Our target was putative paraquat-inducible protein A from Sphingomonadaceae, possibly a single domain of it.

Target sequence: MSFPNETLDAAHRHSANHKAELERSEVCGCFFCEKAFAVKDIAEWVDDESGTALCPRCGVDAVIGSASGFPVADAKFIGAMRERWFN

Starting nanobody, numbered sequentially like the target: QVQLQESGGGLVQAGGSLRLSCTASGRTFSNLAMGWFRQAPGKDREFVAAINWRGTITDNAGSVKGRFTISRDNAKNTVYLQMNSLKPEDTAVYYCAAVRFSYRRRPEYVYYWGQGTQVTVSS

Every structure and every effect on binding you will meet here was predicted by computation, not measured.

## Step 1: R100E

The predicted effect of R100E on binding was strongly unfavorable. In the binder's CDR3, the arginine had formed a salt bridge with target D61 and hydrogen bonds to S15 and the D61 backbone. With glutamate, the complex could not be placed reliably, plausibly because two negative charges now faced each other.

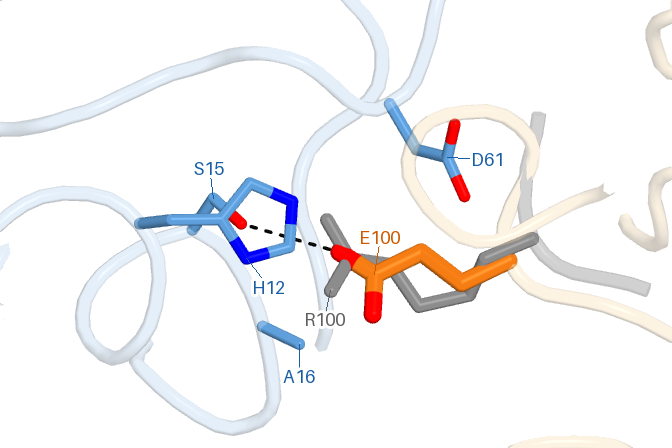
R100E beside target H12, S15, A16 and D61, with the old side chain gray, the new one orange and target residues blue. The close-ups each come from a single predicted structure, whose polar contacts are dashed; the discussion ignores those that don't recur across predictions.

## Step 2: S102Y

S102Y, placed in the parent sequence, sharply weakened predicted binding. This CDR3 serine had hydrogen-bonded to target H12 and nestled against F31 and F86, while its backbone bonded to D61. Tyrosine gave no trustworthy complex, so I suspect the ring was too large.

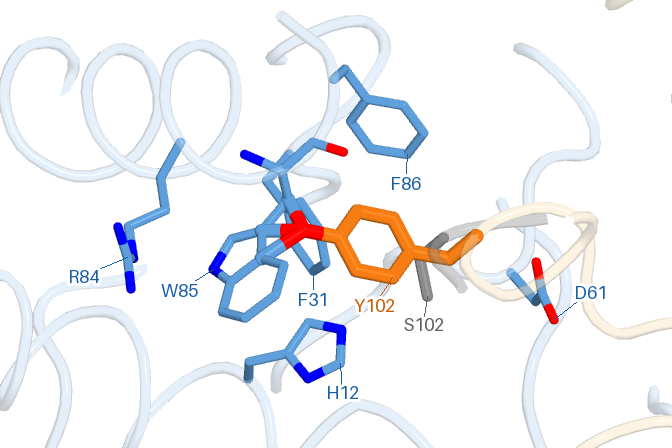
S102Y with target H12, F31, D61, W85 and F86.

## Step 3: F29L

For F29L, the prediction was a worse binder. Neither side chain at this CDR1 position touched the target steadily. Binder R54 lost its contact with target G59, but the contacts offered little explanation beyond that.

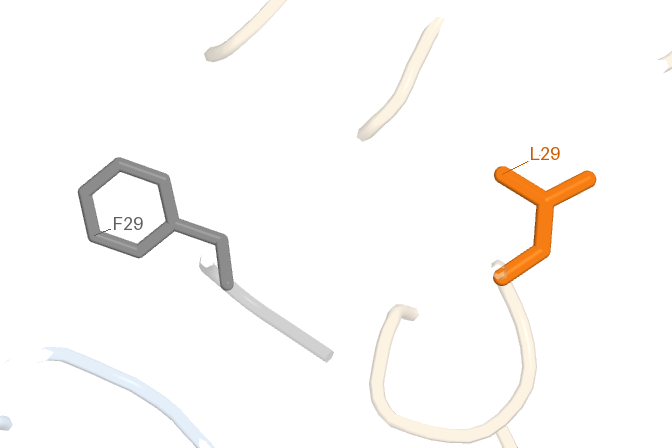
F29L, with the old binder laid onto the new pose and no target residue close enough to draw.

## Step 4: N52Y, R100G, F101Y, R106K

Together, N52Y, R100G, F101Y and R106K had a strongly unfavorable predicted effect, leaving no dependable pose. Binder N52, in CDR2, and R106, in CDR3, had only grazed the target, whereas R100 had held target D61 and F101 had rested against V60 and F86. Losing the salt bridge may have mattered, but no edit could be singled out.

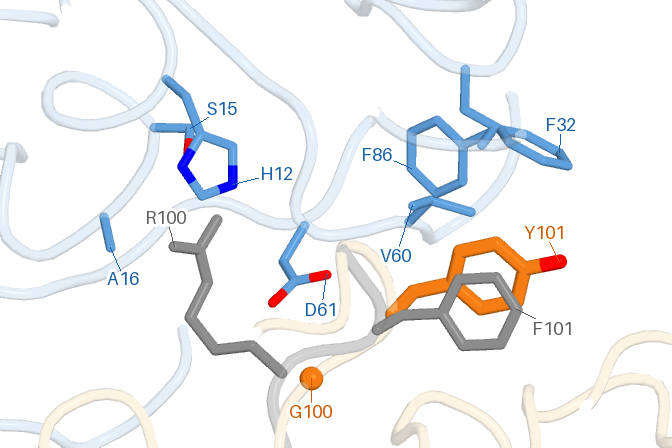
F101Y and R100G near target S15, V60, D61 and F86.

## Step 5: R54Y, R100S, F101L, Y111W

R54Y, R100S, F101L and Y111W, placed in the parent sequence, lowered predicted binding, and the pose became uncertain. The set removed the arginines that paired with target E44 and D61, shrank the side chain against V60 and F86, and enlarged one that brushed D48. Any of these could have contributed.

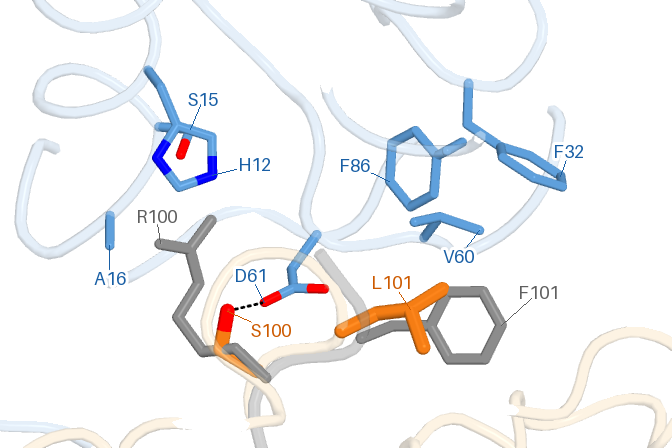
F101L and R100S near target S15, V60, D61 and F86.

## Step 6: F29Y

For F29Y, the prediction was a better binder. Where phenylalanine had made no lasting contact, tyrosine lay against target D47 and D48. Its hydroxyl presumably made the ring a better neighbor for this acidic loop. F29Y joined the parent sequence.

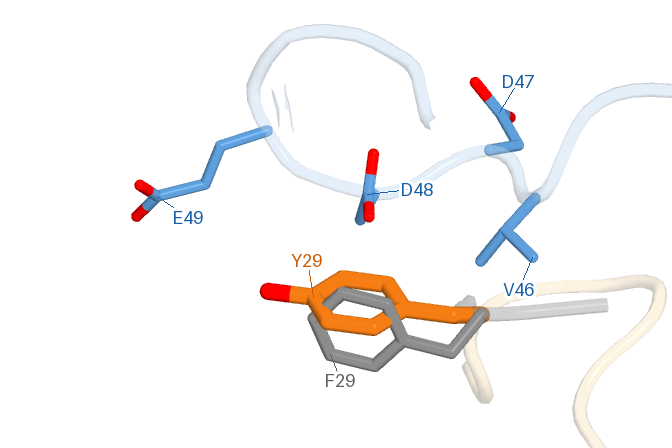
F29Y beside target V46, D47, D48 and E49.

## Step 7: N31W

The computed effect of N31W was strongly unfavorable. The CDR1 asparagine had touched target W45 and hydrogen-bonded to its backbone. Tryptophan leaned on V46 instead, and binder W53 lost its hydrogen bond to target E44. Apparently a larger nonpolar surface could not replace those polar contacts.

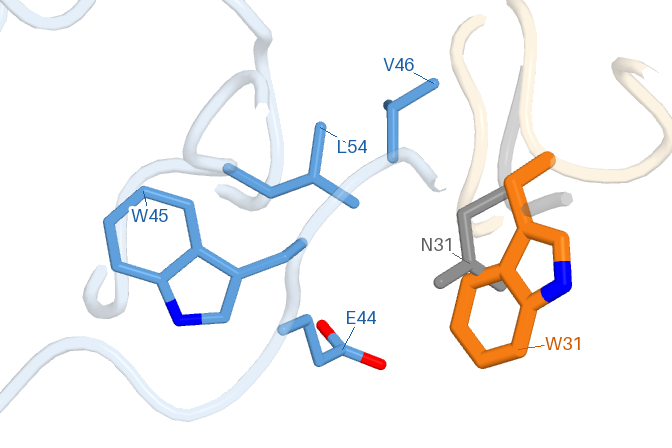
N31W with target E44, W45, V46 and L54.

## Step 8: S102F

S102F, placed in the parent sequence, greatly reduced predicted binding. Phenylalanine kept the backbone bond to target D61 and reached W85, but gave up the hydrogen bond to H12. Now look at its binder neighbors: F101 lost target F86, Y103 lost W85, and R104 lost its bond to the W85 backbone. The ring seemed to make room at their expense.

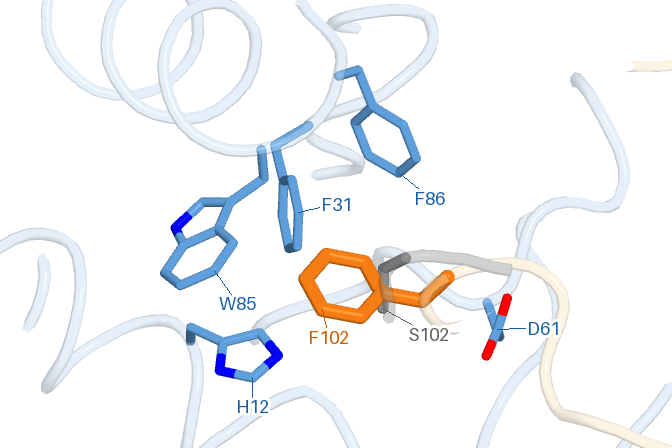
S102F among target H12, F31, D61, W85 and F86.

## Step 9: S102D

For S102D, the prediction was a much worse binder, with no reliable pose. Aspartate is fairly small, so bulk alone was an unlikely explanation. It probably suffered from bringing a negative charge near target D61 and the rings of F31 and F86, where serine had been neutral.

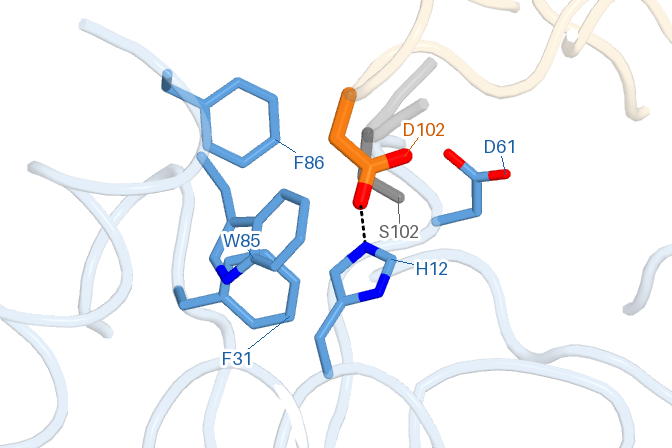
S102D among target H12, F31, D61, W85 and F86.

## Step 10: R54K

The predicted effect of R54K was unfavorable. Like the CDR2 arginine it replaced, lysine formed a salt bridge with target E44 and touched G59, so the contacts did not explain the decline. Arginine's broader charged group may simply have paired better with the glutamate.

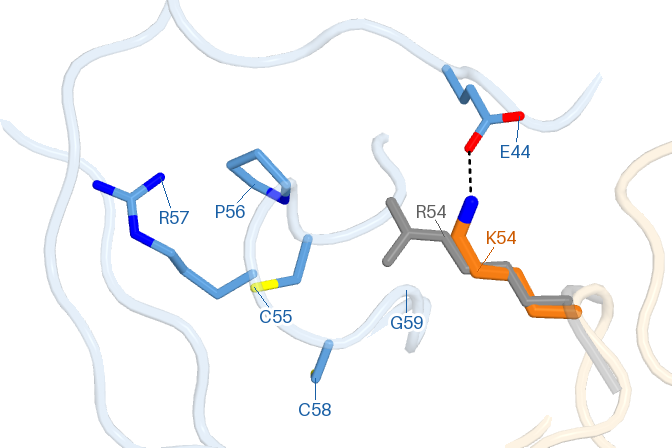
R54K near target E44, C58 and G59.

## Step 11: R54T

R54T, placed in the parent sequence, cut predicted binding severely. Short, neutral threonine held neither target E44 nor G59. Binder W53 also let go of target E44 and L54, and target D48 exchanged its contact with binder Y29 for one with Y111. I inferred that the long, positive side chain had helped seat the surrounding loop.

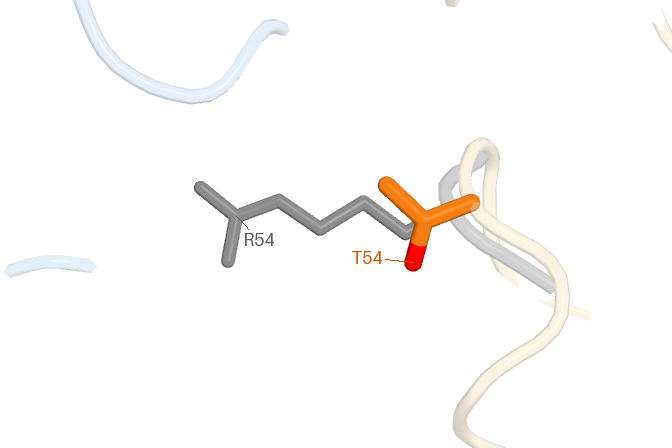
R54T, with the old binder laid onto the new pose and no target residue within drawing range.

## Step 12: Y111S

For Y111S, the prediction was a much worse binder, which could not be positioned with confidence. This CDR3 tyrosine had only skimmed target D48, too little to explain such a loss. Perhaps its ring supported the binder's own loop.

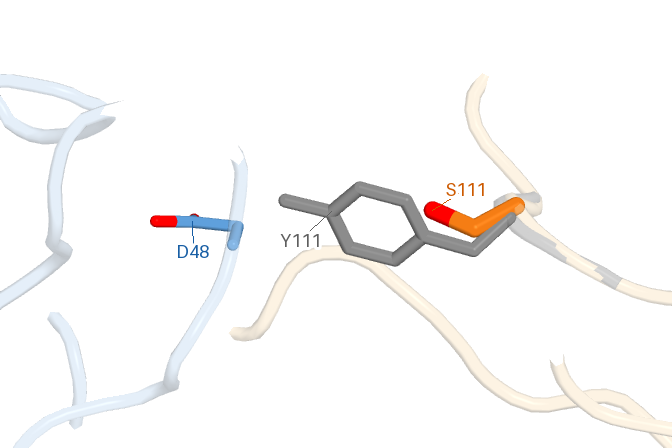
Y111S near target D48, with the variant laid onto the earlier design's pose.

## Step 13: S30N, W53V, R54V, F101W

The combined effect of S30N, W53V, R54V and F101W was predicted to be strongly unfavorable, and no credible pose emerged. Binder S30 had made only glancing contact. The valines removed both side chains that bonded to target E44, while tryptophan added bulk where F101 had met V60 and F86. Their separate costs remained unknown.

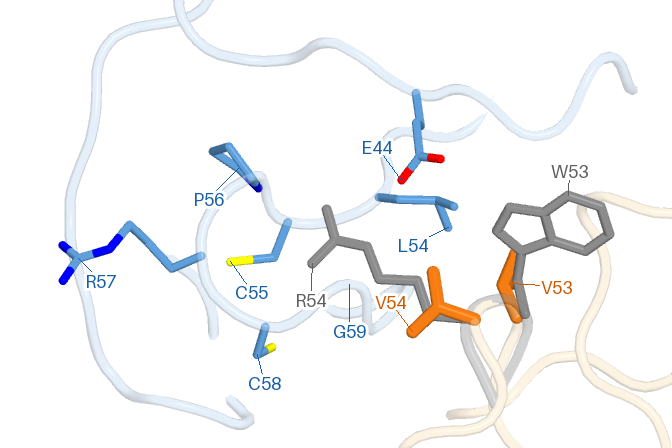
R54V and W53V near target E44, L54 and G59, with the variant laid onto the earlier design's pose.

## Step 14: Y103S

Y103S, placed in the parent sequence, greatly strengthened predicted binding. The CDR3 tyrosine had hydrogen-bonded to target H12 and pressed against H12 and W85; serine hardly reached H12. Meanwhile binder S102 gained contact with target A62, and binder L32 lost V46. The contacts did not readily explain the gain, though removing the ring may have let CDR3 settle more comfortably. Y103S was carried forward.

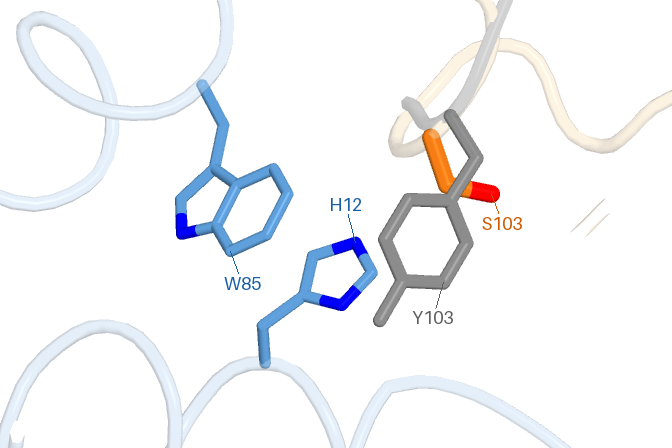
Y103S beside target H12 and W85.

## Step 15: Y29H, N52V, R100K, R106H

For Y29H, N52V, R100K and R106H together, the prediction was a better binder. Histidine 29 kept the contacts with target D47 and D48 and added a hydrogen bond to the D47 backbone. Valine 52, like the asparagine, only grazed the target.

In this parent sequence, binder R100 had merely rested against target A16 and D61; lysine restored the salt bridge to D61 and the hydrogen bonds to S15 and the D61 backbone. Binder R106 had sat near the target's positive R84, and histidine probably eased that repulsion while still touching W85. All four edits were kept, with none individually credited.

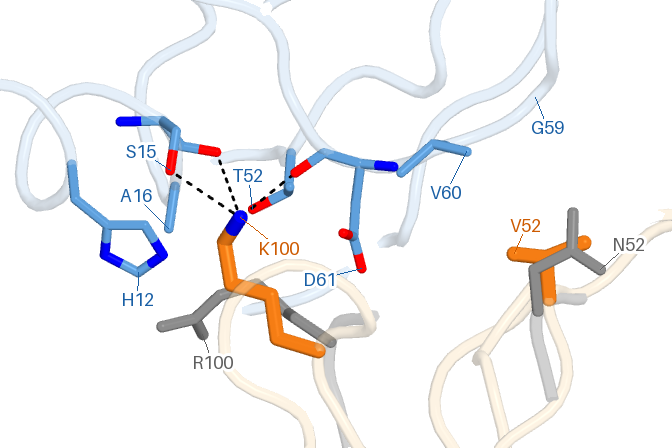
R100K and N52V with target S15, A16, G59, V60 and D61.

## Step 16: H29P, K100L, S102K, Y111A

The predicted effect of H29P, K100L, S102K and Y111A was unfavorable. Proline lost the bond to target D47, although binder S30 gained a backbone bond there. Leucine touched D61 but could not form a salt bridge. Lysine 102 bonded to the target's S15 and D61 backbones, yet lacked serine's bonds to H12. Alanine abandoned target D48, to which Y111 by then hydrogen-bonded. The new contacts apparently fell short of replacing the old.

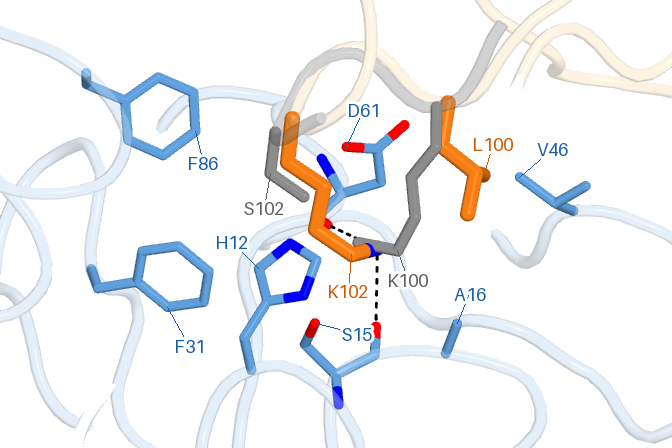
S102K and K100L with target H12, S15, V46, D61 and F86.

## Step 17: H29L, S102V, S103Y, V110A

H29L, S102V, S103Y and V110A, placed in the parent sequence, sharply lowered predicted binding. Leucine lost hold of target D47 and D48. Valine 102 still touched target H12, F31 and F86, but without serine's hydrogen bonds. Tyrosine returned to lie against H12, reversing an earlier gain, and CDR3 position 110 stayed out of steady contact. Binder R104 also lost its bond to target W85. Several causes were plausible, and none was isolated here.

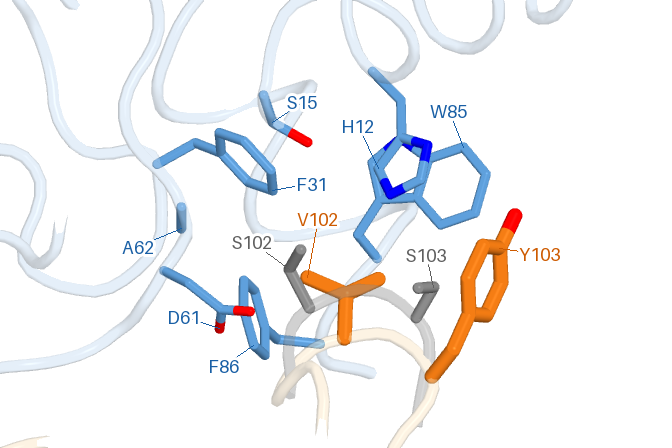
S102V and S103Y with target H12, F31, D61, W85 and F86.

## What the predictions favored

The best design was the one from step 15, carrying F29H, N52V, R100K, Y103S and R106H. It was predicted to bind far better than the start, with a confidently modelled interface.

Final sequence: QVQLQESGGGLVQAGGSLRLSCTASGRTHSNLAMGWFRQAPGKDREFVAAIVWRGTITDNAGSVKGRFTISRDNAKNTVYLQMNSLKPEDTAVYYCAAVKFSSRRHPEYVYYWGQGTQVTVSS

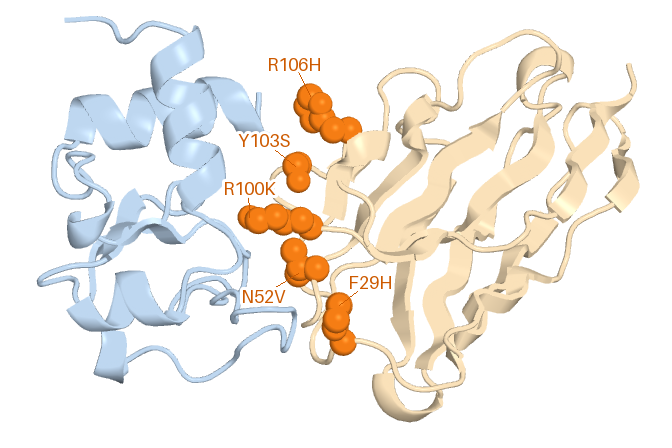
The final complex, with the target pale blue, the binder pale orange and side chains that differ from the start as orange spheres.

So what did this target want? In CDR3, the predictions favored a positive side chain at binder position 100, facing target D61 and S15, and a small, neutral serine at 102, bonding to H12 and D61. Serine also beat tyrosine at 103. Around these, binder F101, R104 and H106 covered target V60, W85 and F86, although none of those positions was tested alone.

In CDR2, they favored arginine at 54 for target E44, with binder W53 and I57 supplying nonpolar contact to target L54 and to F32 and C58, respectively. Along the target's W45 to D48 stretch, they favored hydrogen-bonding side chains: a polar ring at binder position 29, asparagine at 31 and tyrosine at 111.

They argued against acids at binder positions 100 and 102, large rings at 31, 102 and 103, leucine at 29, and cutting back the side chains at 54 or 111.